Target, holo-[acyl-carrier-protein] synthase from Leptospira interrogans: MKISVGNDIVENSRIRDLLEKHGDRFLKRVFSESEREYCSNRKDPIPHLSGRFCVKEAFIKAIEPGDHVILDMREIELFGKEFGKKELVLHGKSKELFLTKGYSGCSVSISHAENYSTAVVVLYKE
Starting binder, an 83-residue minibinder: VKLSEEDVDAILLFAARMQRGEFRRDRYPEEAERADRAIERVRRRAEREGDEDALEYLESYDETSADYSFIFLIALIDASEQQ

Structure-based predictions, not laboratory measurements, stand behind every structure and binding effect described here. Whether any of these designs really binds is unknown.

The target enzyme attaches the phosphopantetheine arm to acyl carrier protein. What does the site offer a binder? Three things: a row of basic helix residues (R14, H22, R25, R29), greasy patches between and beside them (V10, I15, L18, F26, V30, F53, I60, M73), and a loop running from P65 to L71, with an acid at D67. In the starting design, the binder's helix 1 lies along that loop, while helix 3, the loop after it and helix 4 cover the basic and greasy helices. Each mutant below is compared with the current lead, which at first is the starting design.

## Mutant 1: D67G and F72L

Do D67G, in the loop before helix 4, and F72L, in helix 4, do anything to binding at all?

Result: Yes, together they are predicted to weaken it greatly. In the current lead, binder D67 forms a salt bridge with target R14, and F72 lies against L18 and H22. The mutant has no reliably predicted placement, so its new contacts cannot be read. A likely factor is that glycine has no charge to offer R14. The lead stays.

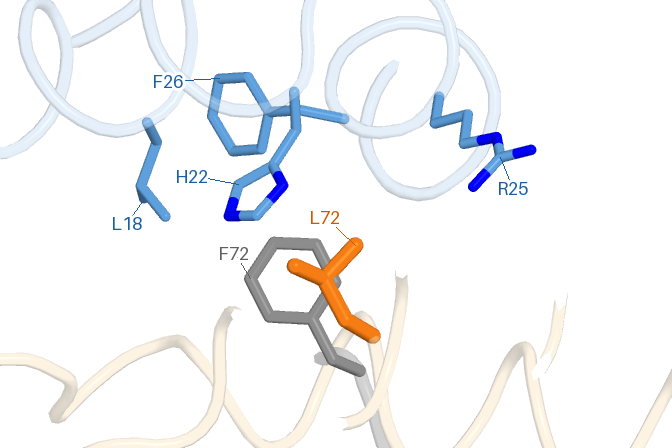
F72L near target residues L18, H22, R25 and F26, with the old side chain gray, the new one orange and the target's residues blue. These views use one predicted model apiece and draw its polar contacts as dashes; some don't hold up in repeat predictions, and the text doesn't count them.

## Mutant 2: Q19W and D53W

Would Q19W, in helix 1, and D53W, in helix 3, be a gain or a loss for binding to the target?

Result: A loss, and a large one, by prediction. Q19 sits against target I60 and I70 and its side chain hydrogen-bonds to the backbone of L71; D53 pairs with R25 in a salt bridge. Once both are tryptophan, the model finds no dependable arrangement. Perhaps the far bulkier side chain does not fit where Q19 did. The lead is unchanged.

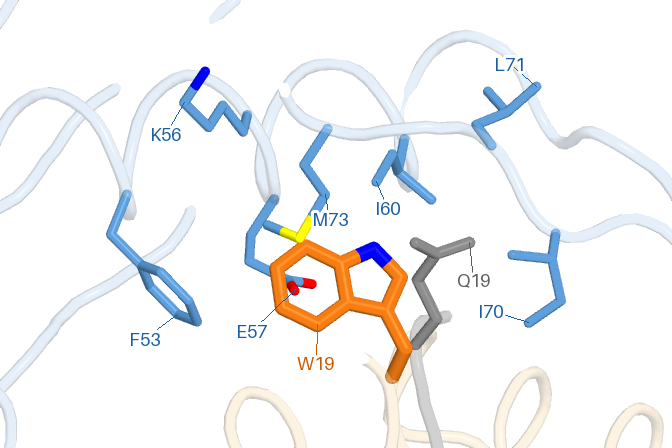
Q19W laid onto the earlier design's pose, near target residues I60, I70 and L71.

## Mutant 3: S65L and F70P

Is the mutant with S65L, in the loop, and F70P, in helix 4, worse at binding than the current lead?

Result: Yes, much worse, as modelled. S65 hydrogen-bonds to target R14, and F70 covers M73. The altered complex is not predicted with confidence. Proline lacks the aromatic ring that F70 lays on M73, which may matter, but the two mutations are not separated. Neither is kept.

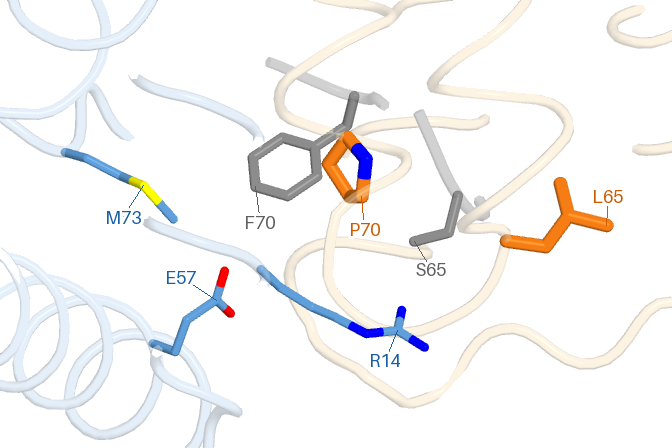
F70P and S65L near target residues R14, E57 and M73.

## Mutant 4: R17E, S60W, I71L and F72L

Do R17E (helix 1), S60W (helix 3), I71L and F72L (both helix 4) do anything to binding at all?

Result: Yes, the set is predicted to weaken it greatly. R17 only grazes target D67, S60 hydrogen-bonds to H22, I71 nestles among F26, R29 and V30, and F72 meets L18 and H22. None of these contacts can be traced in the mutant. One plausible contributor is R17E, which brings a negative charge towards the acidic D67. The lead holds.

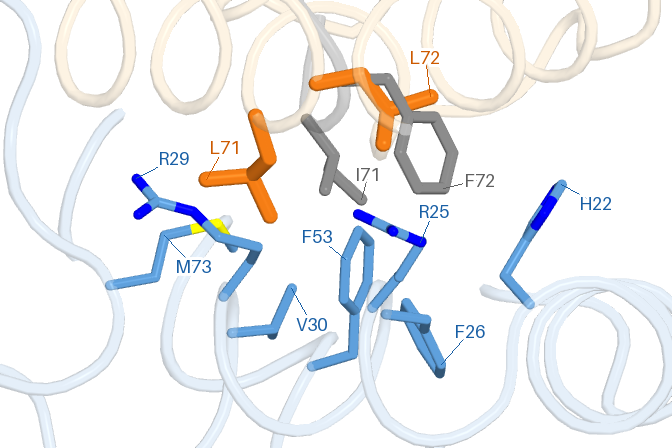
I71L and F72L laid onto the earlier design's pose, near target residues H22, R25, F26, R29 and V30.

## Mutant 5: R20W, S60D, I71L and I74M

Would R20W (helix 1), S60D (helix 3), I71L and I74M (both helix 4) be a gain or a loss for binding to the target?

Result: A large loss, according to the model. R20 is busy in the current lead: it lies on target P65 and D67, hydrogen-bonds to the backbone of G66 and D67, and forms a salt bridge with D67. I74 touches I70, while S60 and I71 hold the contacts already described. The mutant's pose is too uncertain to interpret. Tryptophan carries no positive charge for D67, a probable part of the cost. Nothing is carried forward.

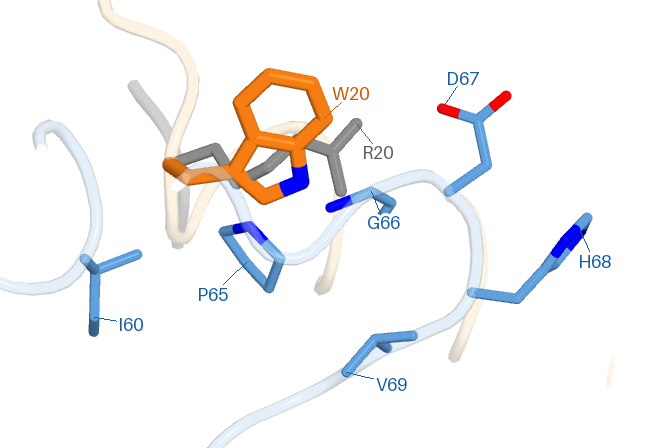
R20W near target residues P65, G66, D67 and H68.

## Mutant 6: R17E, R20P, D67E and F70Y

Is the mutant with R17E and R20P (helix 1), D67E (loop) and F70Y (helix 4) worse at binding than the current lead?

Result: Yes, far worse in the predictions. R20 and its loop contacts are at stake again, along with the salt bridge from binder D67 to target R14 and F70's cover over M73. No trustworthy complex emerges. Proline tends to disrupt a helix, so R20P is a reasonable suspect, though four mutations share the result. The lead remains.

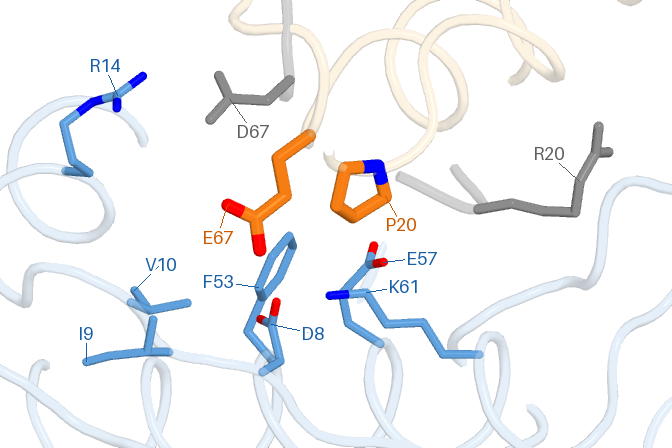
R20P and D67E laid onto the earlier design's pose, near target residues V10, R14, F53 and K61.

## Mutant 7: L13A, E31D, D53E and S60D

Do L13A (helix 1), E31D (helix 2), D53E and S60D (both helix 3) do anything to binding at all?

Result: Not really; the predicted effect is neutral. A13 still touches target H68, as L13 does, and position 31 has no steady contact either way. E53 loses the salt bridge with R25, and R20 loses its hydrogen bond to the backbone of D67. In exchange, D60 keeps its hydrogen bond to H22 and adds a salt bridge with K21, which binder E59 now reaches too. Gains and losses may simply offset. The lead is kept.

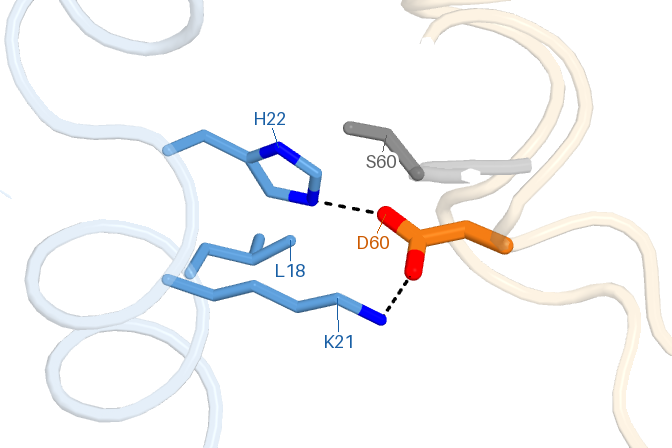
S60D near target residues L18, K21 and H22.

## Mutant 8: R20E and Y57R

Would R20E, in helix 1, and Y57R, in helix 3, be a gain or a loss for binding to the target?

Result: A loss, predicted to be large. R20 anchors the target's loop, with its salt bridge to D67, and Y57 rests on R25. The model cannot place the mutant securely. Both mutations set like charges near each other, glutamate by D67 and arginine by R25, so repulsion is a natural inference. The lead stands.

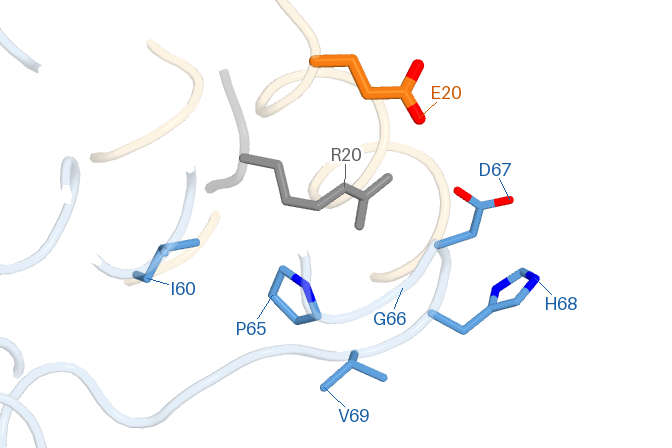
R20E laid onto the earlier design's pose, near target residues P65, G66, D67 and H68.

## Mutant 9: Q19V and S60Q

Is the mutant with Q19V, in helix 1, and S60Q, in helix 3, worse at binding than the current lead?

Result: Yes, much worse by computation. Q19 combines contact with target I60 and I70 with a side-chain hydrogen bond to the backbone of L71; S60 hydrogen-bonds to H22. The new pose is not dependable. Valine's side chain cannot make a hydrogen bond, which may explain part of the drop. Both mutations are dropped.

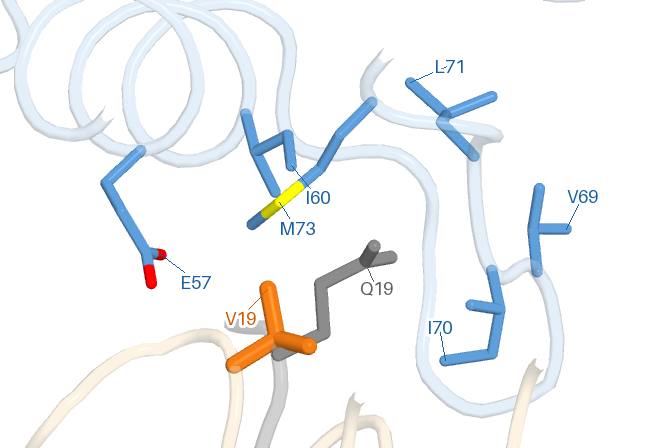
Q19V near target residues I60, I70 and L71.

## Mutant 10: R17E and R20M

Do R17E and R20M, both in helix 1, do anything to binding at all?

Result: Yes, they are predicted to weaken it greatly. This time the contacts can be read. M20 rests on target I60, but the salt bridge with D67 and the hydrogen bonds to the backbone of G66 and D67 are gone. E17 loses even R17's slight touch on D67. The likely lesson is that a greasy side chain does not replace arginine's charge here. The lead stays put.

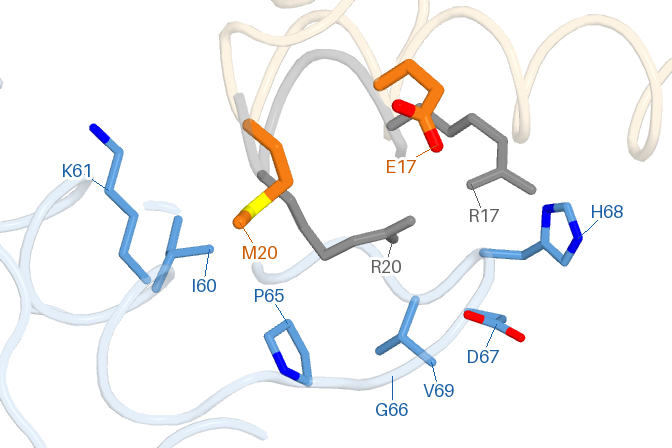
R20M and R17E near target residues I60, P65, G66 and D67.

## Mutant 11: D53E and E56G

Would D53E and E56G, both in helix 3, be a gain or a loss for binding to the target?

Result: Neither one; predicted binding is about the same. Yet both residues form salt bridges with target R25 in the current lead, and both bridges vanish: E53 makes no steady contact and G56 only brushes R25. Perhaps these charge pairs, exposed to water, contribute little. The lead is not replaced.

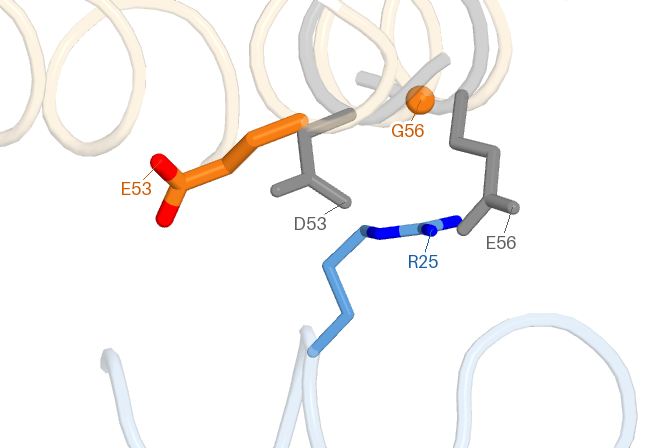
E56G and D53E near target residue R25.

## Mutant 12: Q19W, E56Y, I71M and F72A

Is the mutant with Q19W (helix 1), E56Y (helix 3), I71M and F72A (both helix 4) worse at binding than the current lead?

Result: Yes, and the modelled drop is large. The mutations touch Q19's contacts with target I60, I70 and L71, E56's salt bridge with R25, I71's greasy contacts, and F72's place against L18 and H22. No clear pose replaces them. Alanine gives up nearly all of F72's aromatic surface, one probable cost among several. The lead survives.

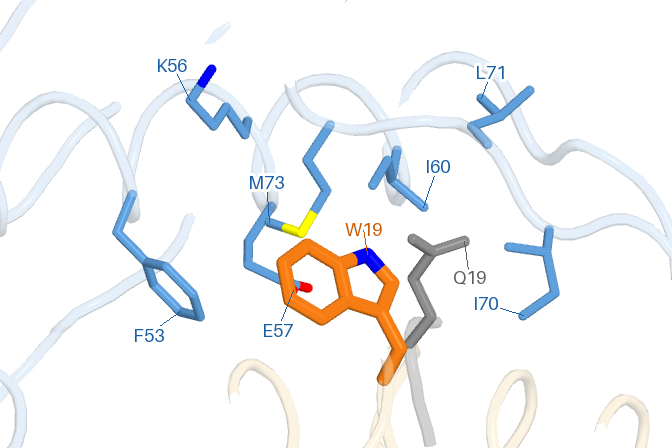
Q19W laid onto the earlier design's pose, near target residues I60, I70 and L71.

## Mutant 13: A16W, S65E, F70N and A75D

Do A16W (helix 1), S65E (loop), F70N and A75D (both helix 4) do anything to binding at all?

Result: Yes, they are expected to weaken it greatly. A16 sits close to target I70, S65 hydrogen-bonds to R14, F70 covers M73, and A75 lies on R29. The mutant's placement is unresolved. Acids near R14 and R29 might sound helpful, but polar asparagine is a poor match for M73, and that may count for more. None is adopted.

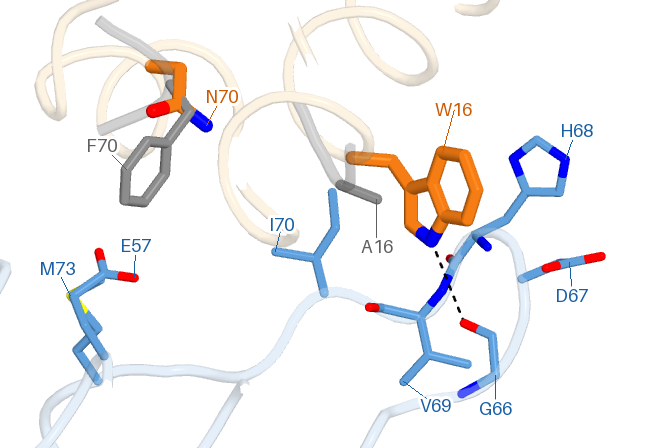
A16W and F70N near target residues H68, I70 and M73.

## Mutant 14: Y57K and Y68D

Would Y57K, in helix 3, and Y68D, in the loop, be a gain or a loss for binding to the target?

Result: A loss, again a large one in the predictions. Y57 lies on target R25, and Y68 covers R14 and F53. The model offers no firm pose for the pair. Aspartate could suit R14's charge but has nothing aromatic or greasy for F53, a plausible weakness. The lead continues.

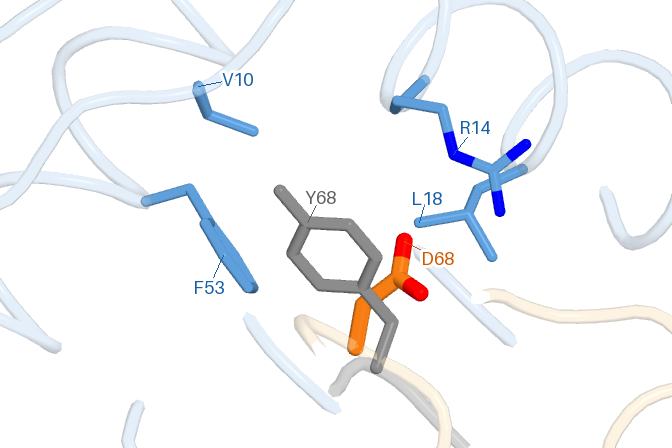
Y68D near target residues V10, R14, L18 and F53.

## Mutant 15: L13G, E63D, T64V and I71R

Is the mutant with L13G (helix 1), E63D (helix 3), T64V (loop) and I71R (helix 4) worse at binding than the current lead?

Result: Yes, far worse, the model suggests. L13 touches target H68, E63 and T64 make only marginal contacts around H22, and I71 fits among F26, R29 and V30. The mutant has no settled pose. I71R probably hurts by bringing a positive charge up to R29. The lead is retained.

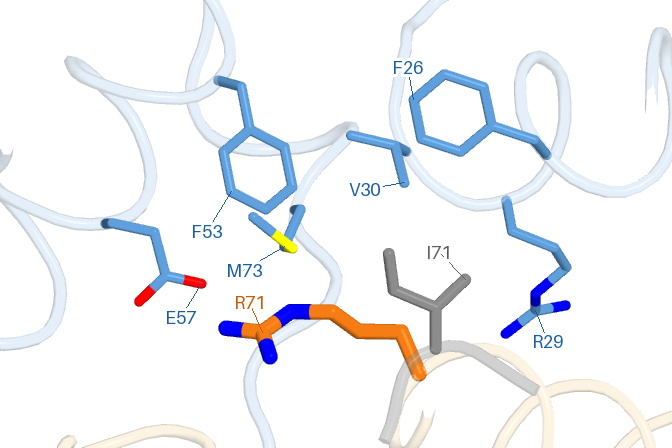
I71R laid onto the earlier design's pose, near target residues F26, R29 and V30.

## Mutant 16: L12S, A16I, E63K and F72T

Do L12S and A16I (helix 1), E63K (helix 3) and F72T (helix 4) do anything to binding at all?

Result: Yes, they are predicted to weaken it greatly. L12 and A16 both lie against target I70, E63 skims K21 and H22, and F72 meets L18 and H22. The new contacts cannot be determined. Serine offers I70 less greasy surface than leucine, a possible factor that this group does not isolate. The lead is untouched.

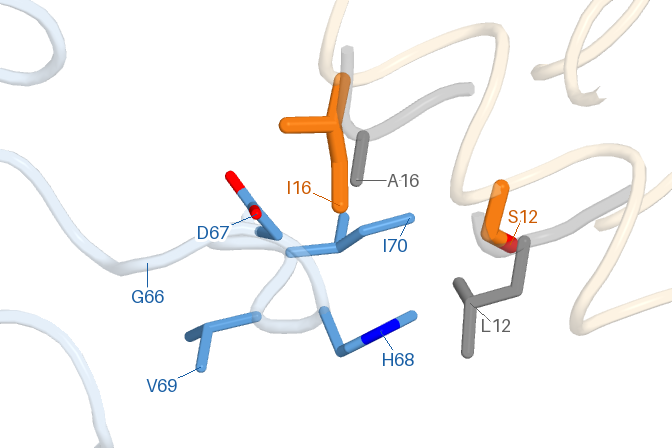
A16I and L12S near target residues H68, V69 and I70.

## Mutant 17: D53E and Y68F

Would D53E, in helix 3, and Y68F, in the loop, be a gain or a loss for binding to the target?

Result: A gain, by prediction. E53 loses the salt bridge with target R25, as it does in mutants 7 and 11, which are neutral. F68 keeps Y68's contacts with R14 and F53 and adds V10, I15 and L18. Losing the polar hydroxyl probably suits this greasy pocket, so Y68F is the likelier source of the gain, though it is not tested alone. Both mutations are carried forward in a new current lead.

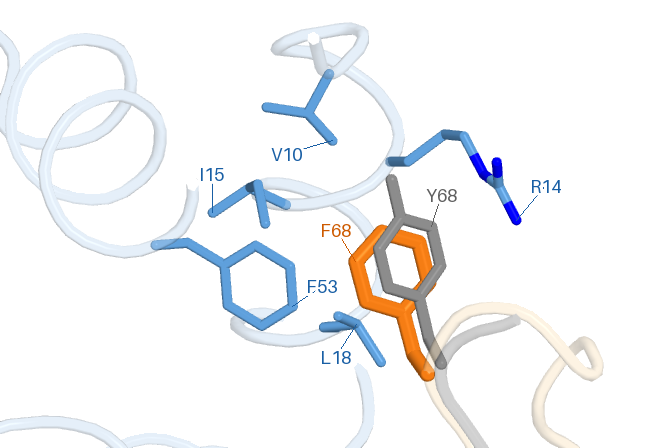
Y68F near target residues V10, R14, I15, L18 and F53.

## Mutant 18: L12W, L13V, A75G and I77L

Is the mutant with L12W and L13V (helix 1), A75G and I77L (both helix 4), built on the new lead, worse at binding than that lead?

Result: No, it is predicted to be better. W12 keeps contact with target I70 and its side chain gains a hydrogen bond to the backbone of H68. V13 stays on H68 but leaves D67, G75 nearly loses R29, and L77 just reaches I70. Elsewhere, Y57 gains R29 and F72 gains F26, while D9's hydrogen bond to H68 and E63's salt bridge with K21 disappear. Tryptophan's mix of large greasy surface and hydrogen-bonding ability may help, but the four mutations share the credit. All four are carried forward.

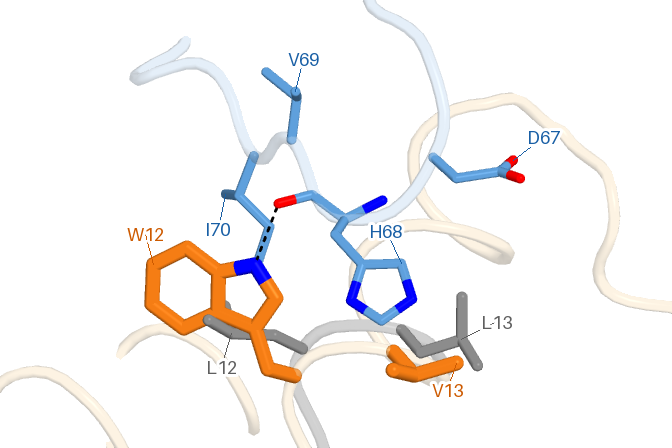
L12W and L13V near target residues D67, H68, V69 and I70.

## The final design

The last lead is the overall best, combining D53E, Y68F, L12W, L13V, A75G and I77L.

Final binder: VKLSEEDVDAIWVFAARMQRGEFRRDRYPEEAERADRAIERVRRRAEREGDEEALEYLESYDETSADFSFIFLIGLLDASEQQ

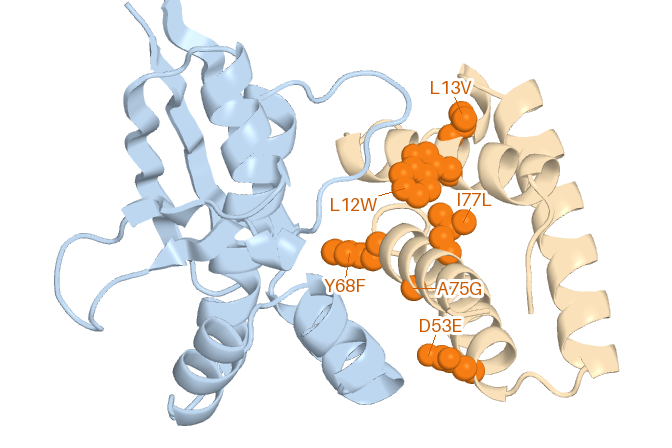
The whole final complex, target pale blue and binder pale orange, with the side chains that differ from the start as orange spheres.

## What does this target want from a binder?

For the target's loop, the predictions favor arginine at binder position 20, where it meets D67's charge and the loop backbone. Tryptophan, proline, glutamate and methionine there all appear in much weaker mutants, though always with companions. They also favor glutamine at 19, a large aromatic at 12 and a small greasy residue at 13. R17E is best avoided: it recurs only in weak mutants.

For the greasy helices, they favor phenylalanine at 68, 70 and 72 and isoleucine at 71. Polar, charged or smaller replacements at these positions appear only in losing groups. Even the mild I71L and F70Y do, though their own share of the blame is unknown.

For the basic residues, not every charge pair seems to matter equally. The acids at 53 and 56 can lose R25 with little predicted change, whereas binder D67, paired with R14, has only been altered in losing mutants. At 57, the predictions favor tyrosine over a basic residue facing R25. At 60, serine or aspartate looks acceptable beside H22.

The broad advice, then, is to match the greasy pockets first, hold the loop with arginine, and spend less effort on salt bridges to R25.